# A nanobody against a Bacteroidota aldehyde dehydrogenase

The starting design is a 115-residue nanobody that meets its target, an aldehyde dehydrogenase from Bacteroidota, with all three of its CDR loops. The structures and binding outcomes described here are computed estimates, and none has been measured.

Target sequence, possibly a single domain: MSYDLVLWKRSSRTKTAMLKECFESIMEEKDHTAMEFFDEKTFFTDMETEFGTQQAQYFGEEIDNCPFLYETGKGDYGNWILFNLVWSDYQDTTSNIVAIAVKNGIMVYDPQRESVYGNRRPKKD

Starting design: QLQLVESGGGLVQAGGSMRLSCAASRNIRRLLMGWHRQAPGKQRELVAKIYGNNIGYADSVKGRFTISRDNTKNTVYLQMNSLKVEDTAVYYCAARRNHEDPEYWGQGTQVTVSS

Predicted complex (target, then binder):
Amino acid sequence: MSYDLVLWKRSSRTKTAMLKECFESIMEEKDHTAMEFFDEKTFFTDMETEFGTQQAQYFGEEIDNCPFLYETGKGDYGNWILFNLVWSDYQDTTSNIVAIAVKNGIMVYDPQRESVYGNRRPKKD
Amino acid sequence: QLQLVESGGGLVQAGGSMRLSCAASRNIRRLLMGWHRQAPGKQRELVAKIYGNNIGYADSVKGRFTISRDNTKNTVYLQMNSLKVEDTAVYYCAARRNHEDPEYWGQGTQVTVSS
């Protein structure tokens, strides 16, 4: 059993009702017009600083001790990251991922709780 | 209900290369896929794993083996380069939906590395 988090950058036109639609699209490996592209490299650099290099940290004797696994995807309108967290430690791992995502202007959707972190309308220039 | 079929094994000279394939009967998205091997008289050991963008290798194969996947073909690959006699084993493909579920196993493919 895993605890899932889905990360994407909301567009300025995103309405609250669209958040679940975006999540459902991502579960089908599709983006949504309410998404935007974001810089995955900076996000994963920050993740590496916090959690260390994933491949080196948990490979060998206990593959299931990794605090999270992830996959990324993209479409025509935006990209996304799906995290699968170890259930026993999900609260601490979620807090750290949320902090890093918010720092990078990335929204986090928690489908277990139907809750959202970092859902702020982008500032207009 | 998930079936895994390995292929690509055989006899190869030390220093050579070989590519193993593992065809799955269902979509492998969000499955933790792995290659294991078992040499005669030894315990089965993990060689490589892949889940999404997470990839890991046993120390004994790092730099020589590459795991990859093609979700459109429901297939996982193990590219084995610079093969050594100690790589001789039956190679098994394994899949798990999550770490609390039992693993599904293929029947294995023999890899024999001759000197």
């Amino acid at each position: 059993m895993s605890y899932d988090l889905v990360l994407w950058k909301r567009s300025s036109r995103t309405k609250t009702a669209m958040l679940k639609e975006c999540f459902e699209s991502i579960m089908e490996e599709k983006d949504h017009t309410a998404m935007e592209f974001f810089d995955e490299k900076t996000f994963f650099t920050d993740m590496e600083t916090e959690f260390g290099t994933q491949q080196a940290q948990y490979f060998g004797e206990e593959i299931d001790n990794c605090p999270f696994l992830y996959e990324t995807g993209k479409g025509d309108y935006g990209n996304w990251i799906l995290f699968n967290l170890v259930w026993s430690d999900y609260q601490d791992t979620t807090s750290n991922i949320v902090a890093i995502a918010v720092k990078n202007g990335i929204m986090v959707y928690d489908p277990q709780r139907e809750s959202v972190y970092g859902n702020r309308r982008p500032k207009k220039d | 209900q998930l079936q895994l079929v390995e292929s690509g094994g055989g006899l190869v000279q030390a220093g050579g290369s070989m590519r193993l394939s593992c065809a799955a009967s269902r979509n492998i998205r969000r499955l933790l896929m792995g290659w294991h091997r078992q040499a005669p008289g030894k315990q089965r050991e993990l060689v490589a794993k892949i889940y999404g963008n997470n990839i890991g290798y046993a120390d004994s194969v790092k730099g020589r083996f590459t795991i990859s996947r093609d979700n459109t073909k429901n297939t996982v690959y193990l590219q084995m380069n610079s093969l050594k006699v100690e790589d001789t084993a039956v190679y098994y493909c394994a899949a798990r939906r999550n770490h609390e579920d039992p693993e599904y196993w293929g029947q294995g493919t023999q890899v024999t590395v001759s000197s």

Numbering runs sequentially along each chain, not by an antibody scheme. In CDR1, R29 and R30 form salt bridges with target E29 and E71, respectively. CDR2 lies along the target strand from L69 to T72, while binder L46 and A58 rest against target F59. In CDR3, R96 pairs with target D64.

Each round tests one or more swaps against the reference, the best design up to that point.

## CDR3 and the flank of CDR2

Round 1. In CDR3, N98 hydrogen-bonds to the backbone of target M1. What does N98F do?

Result: Predicted binding is essentially unchanged, and the starting design remains the reference. The phenylalanine settles against target F68, L69 and V86, so new hydrophobic contact may roughly offset the lost hydrogen bond.

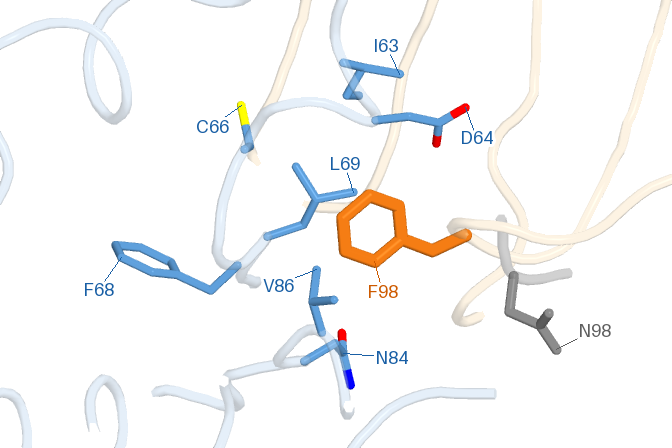
N98F near target F68, L69 and V86, with the old side chain in gray, the new one in orange and target residues in blue. These views use one predicted model apiece and draw its polar contacts as dashes; some don't hold up in repeat predictions, and the text doesn't count them.

Round 2. In CDR2, I55 only grazes target Q55, and Y57 only grazes target F59. How do I55D and Y57D fare together?

Result: The pair is predicted to diminish binding and is dropped. The binder can no longer be placed reliably. Added negative charge may suit this acidic target poorly, but the effects of the two swaps cannot be separated.

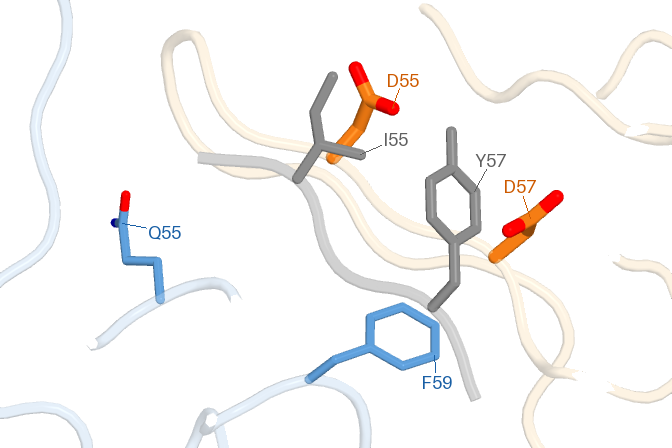
I55D and Y57D beside target Q55 and F59.

Round 3. E100, in CDR3, makes only faint contact with target M1. What follows from reversing its charge with E100R?

Result: The predicted effect is neutral, so E100 stays. The arginine leans on target V86, apparently with little net benefit.

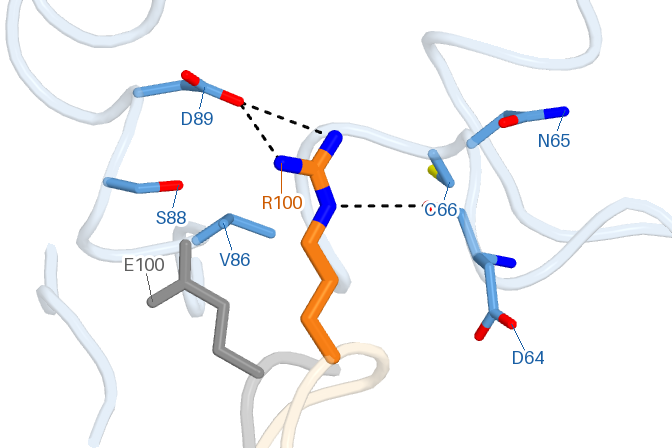
E100R near target D64, V86 and D89, with the old binder superimposed on the new pose.

Round 4. Binder I55 brushes target Q55. What happens with the smaller, polar side chain of I55T?

Result: This swap is expected to reduce affinity and is not kept. The pose becomes uncertain. So light a contact does not explain the loss, although isoleucine may help support the shape of CDR2.

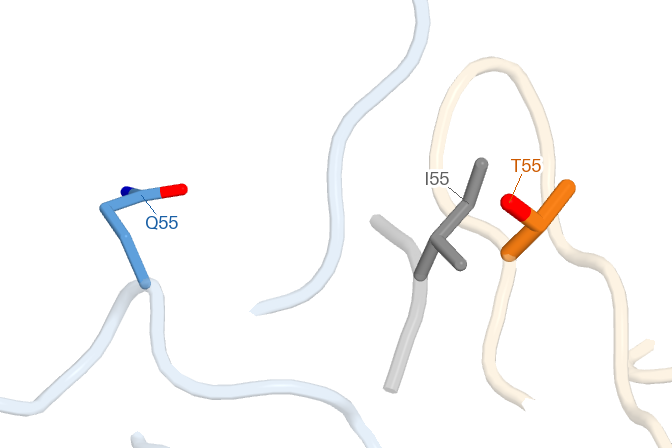
I55T beside target Q55.

## CDR2 along the target strand

Round 5. Binder N53 lies against target Y70 and T72. It makes a backbone-to-backbone hydrogen bond with the former and bonds to both the backbone and side chain of the latter. What is the effect of N53T?

Result: N53T is predicted to boost binding and enters the reference. The threonine itself only skims target E71 and T72. Elsewhere, binder K49 and H99 gain hydrogen bonds to the backbones of target Y58 and C66, respectively, and binder N98 trades target M1 for N84. The gain may therefore come from a resettling of the wider interface.

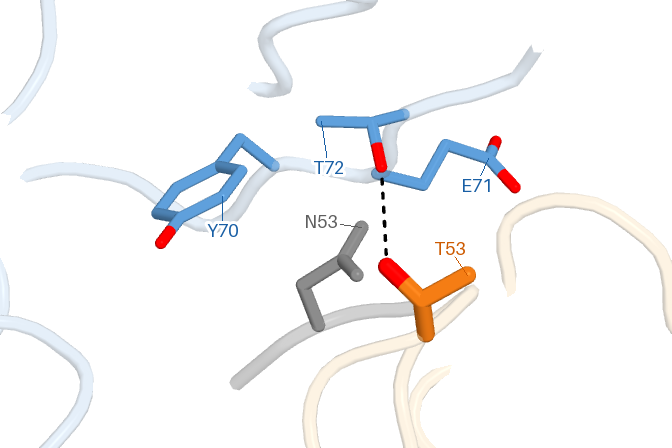
N53T alongside target Y70, E71 and T72.

## CDR3 against the target's loops

Round 6. Binder H99 nestles among target I63, D64 and V86 and hydrogen-bonds to the target backbone at D64 and C66. How does H99Y compare?

Result: The predicted effect is strongly negative, and histidine stays. No dependable pose emerges. Tyrosine is probably too long for this site, and it lacks the ring nitrogens through which histidine can bond.

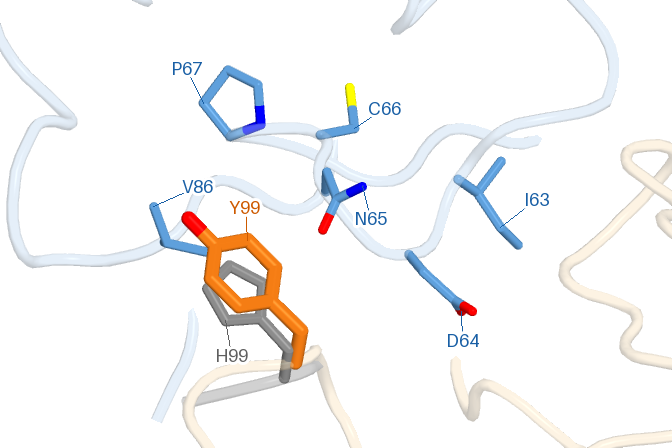
H99Y among target I63, D64, C66 and V86.

Round 7. Binder T53 lightly touches target E71 and T72, while binder R97 rests on target S2 and bonds through its own backbone to target N84. What do T53N and R97K do together?

Result: They are expected to reduce affinity, and neither is adopted. N53 regains its bonds to target T72, and K97 keeps the backbone bond to target N84. However, binder L46 and A58 leave target F59, and binder K49 loses its bond to target Y58. Undoing round 5 could account for the decline, so the lysine's role is unclear.

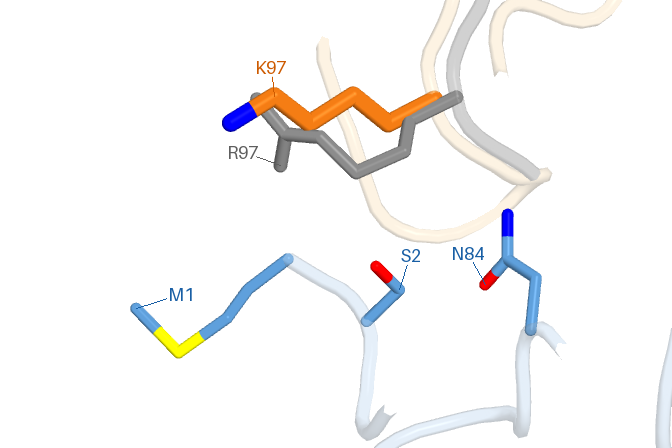
R97K near target M1, S2 and N84.

Round 8. Binder N98 now hydrogen-bonds to target N84 and sits against target V86. What comes of N98H?

Result: The swap is predicted to diminish binding sharply and is discarded. The binder's placement becomes doubtful. Histidine may not reproduce the amide's bond to target N84, a bond that was absent when phenylalanine was tolerated in round 1.

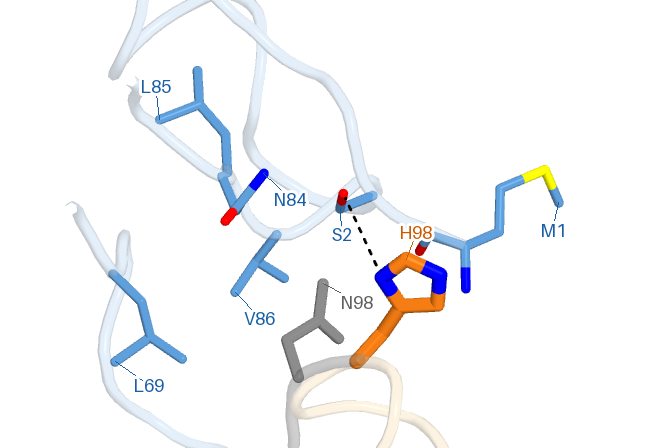
N98H near target L69, N84 and V86.

Round 9. In this reference, binder E100 contacts target V86 and hydrogen-bonds to the target backbone at W87 and S88, as well as to the S88 side chain. What does E100R do here?

Result: It is expected to reduce affinity greatly, so glutamate remains. The variant has no trustworthy pose. Unlike in round 3, the swap removes a network of hydrogen bonds, which arginine apparently cannot replace in this setting.

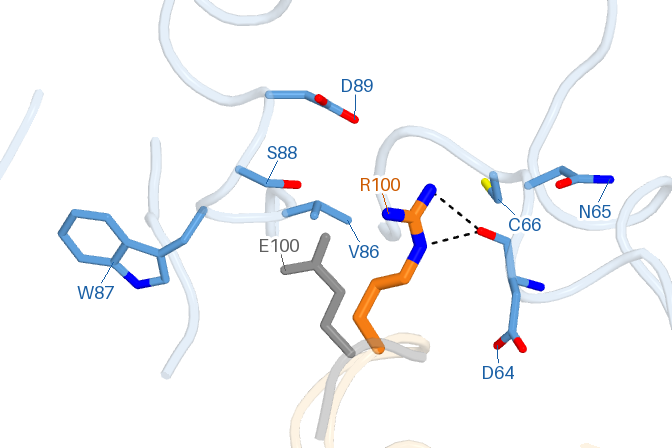
E100R near target V86, W87, S88 and D89.

## CDR2 beside target Y70

Round 10. Binder T53 has only glancing contact with target E71 and T72. Its neighbor N54 touches target Q55 and Y70 and bonds to the Y70 backbone. What is the outcome of T53N with N54Q?

Result: The predicted effect is positive, and both swaps are carried forward. N53 bonds to target T72 again. Q54 still touches target Q55 and Y70 but bonds to the Y70 side chain, and binder N98 regains its bond to target M1. The new reference differs from the start only by N54Q, which suggests that the longer amide is useful.

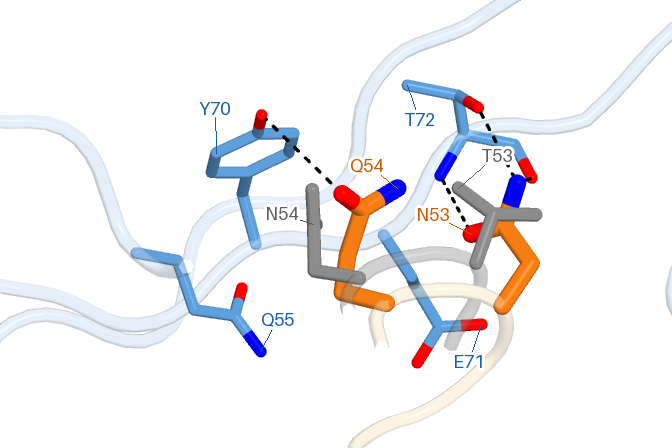
N54Q and T53N beside target Q55, Y70 and T72.

Round 11. Binder Q54 lies against target Q55 and Y70, hydrogen-bonding to the tyrosine. What does Q54G do?

Result: Q54G is predicted to diminish binding severely, and glutamine is retained. The complex cannot be modelled with confidence. Glycine has no side chain to offer target Y70 and may also loosen the loop.

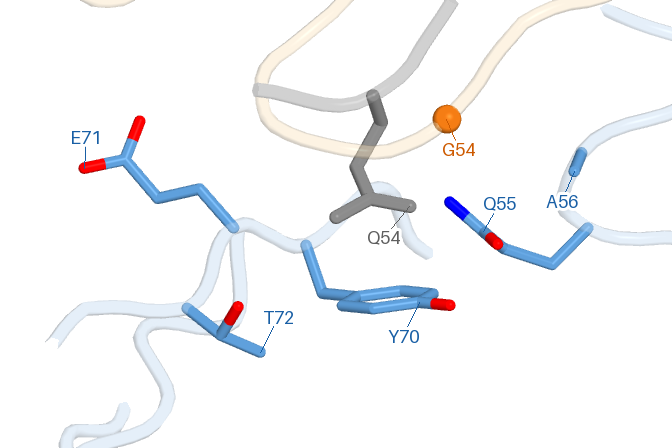
Q54G near target Q55 and Y70.

## Around target N84 and the adjoining loop

Round 12. Binder E100 still rests on target V86 and bonds to target W87 and S88. How does the shorter, neutral side chain of E100N fare?

Result: The predicted effect is negative, leaving the reference as it is. Asparagine scarcely reaches target V86 and W87. Binder R30 gains a bond to the backbone of target M27, while binder H99 gains contact with target L69 but loses its bond to target D64. The lost bonds probably outweigh these gains.

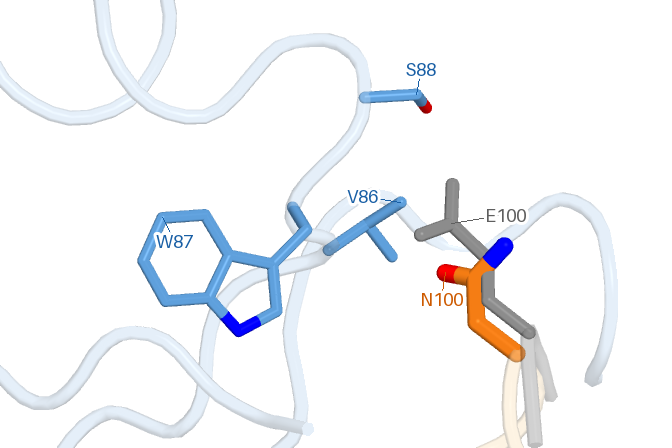
E100N beside target V86, W87 and S88.

Round 13. In CDR2, Y51 lies across target L69, Y70, E71 and N84 and hydrogen-bonds to that asparagine. Binder E100 engages target V86 through S88. What happens when Y51I and E100R are combined?

Result: The combination is expected to reduce affinity by a wide margin and is set aside. No reliable pose is found. Isoleucine lacks the tyrosine's broad ring and hydroxyl, but this round alone cannot assign the loss to either swap.

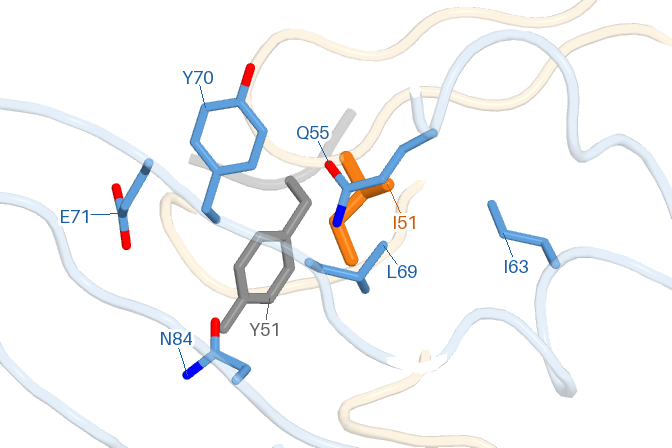
Y51I facing target L69, Y70, E71 and N84.

Round 14. The reference still carries N53 and Q54, with E100 on target V86 and bonded to target W87 and S88. What does E100R do alone?

Result: Here it is expected to enhance affinity, and it joins the reference. Arginine keeps contact with target V86 and S88, forms a salt bridge with target D89, and reaches target D64 through packing and hydrogen bonds. Binder K49 gains contact with target A56, and binder N98 with target L69 and the N84 backbone. Binder Y51 no longer presses on target N84, and CDR3 loses contacts with target M1 and S2.

A long, positive side chain plausibly suits the space between these aspartates, but rounds 3 and 9 suggest that the benefit depends on how CDR2 seats the binder. This result also points to Y51I as the harmful swap in round 13.

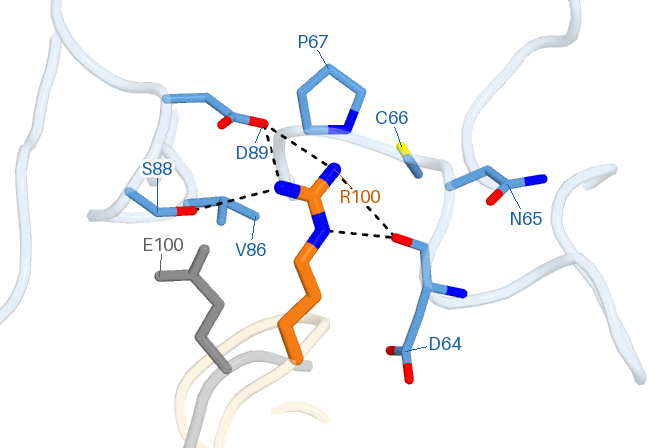
E100R among target D64, V86, S88 and D89.

Round 15. Binder N98 now touches target L69 and V86 and bonds to the side chain of target N84 and the target backbone at N84 and L85. What is the effect of N98S?

Result: N98S is predicted to diminish binding and is not adopted. Serine keeps only the bond to the side chain of target N84, probably because it is too short for the rest. Binder Y51 regains packing on target N84 and binder D101 bonds to the backbone of target M1, apparently without making up the difference.

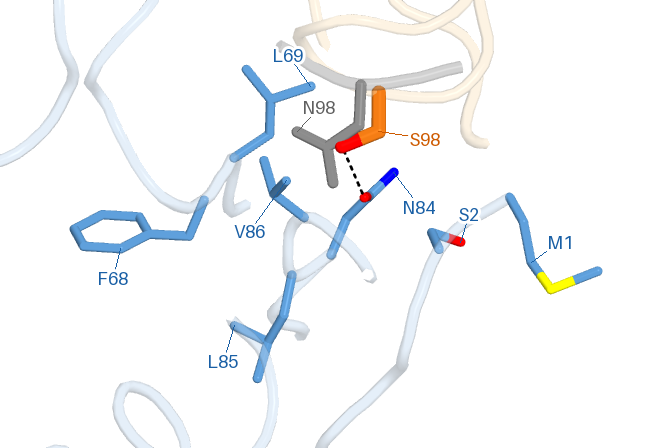
N98S near target L69, N84, L85 and V86.

Round 16. Binder R100 contacts target D64, V86, S88 and D89. What follows from R100G?

Result: The predicted effect is large and negative, so arginine stays. Glycine makes no consistent contact with the target. Binder K49 loses its hold on target Q55 and A56, binder H99 shifts from target F68 toward I63 and D64, and binder D101 bonds to target M1. The arginine may thus steady more than its own site.

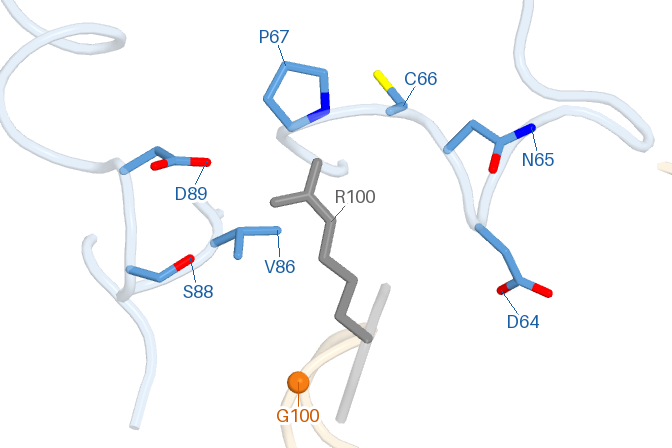
R100G near target D64, V86, S88 and D89.

## The whole interface

The best design is the reference from round 14, which differs from the start by N54Q and E100R. Together they are predicted to boost binding greatly, and the interface is modelled with confidence.

Final design: QLQLVESGGGLVQAGGSMRLSCAASRNIRRLLMGWHRQAPGKQRELVAKIYGNQIGYADSVKGRFTISRDNTKNTVYLQMNSLKVEDTAVYYCAARRNHRDPEYWGQGTQVTVSS

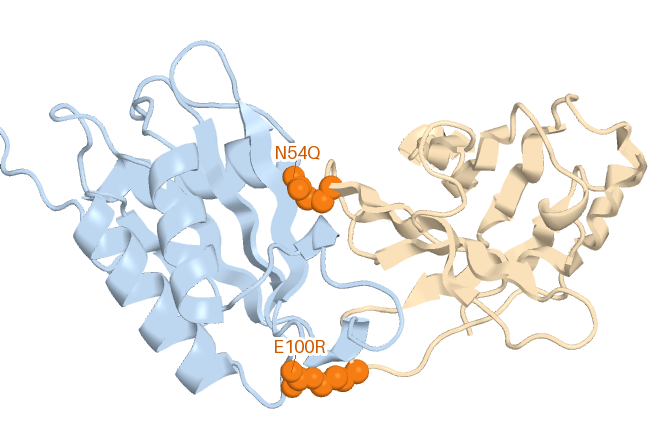
The final complex, with the target in pale blue, the binder in pale orange and the side chains changed by N54Q and E100R as orange spheres.

The predictions favor a binder that holds the target's L69 to T72 strand with CDR2 and fits CDR3 between target D64 and D89. In CDR2, they favor an aromatic Y51 over target L69 and Y70 and the long amide of Q54 against target Y70. Beside these, N53 bonds to target T72, although threonine is preferred there when position 54 is asparagine.

In CDR3, they favor the amide of N98 at target N84 and L85, and the compact polar ring of H99 at the backbone of target C66 and F68. With N53 and Q54 in place, they also favor a long, positive R100 reaching target D89. Untested supporting contacts include salt bridges from binder R29 and R96, and the packing of binder L46, K49 and A58 around target F59.

The predictions argue against glycine at binder position 54 or 100, isoleucine at 51, threonine at 55, paired aspartates at 55 and 57, histidine or serine at 98, tyrosine at 99 and asparagine at 100. They also favor judging each swap in its setting, since the predicted effect of E100R is neutral, strongly negative or positive depending on CDR2.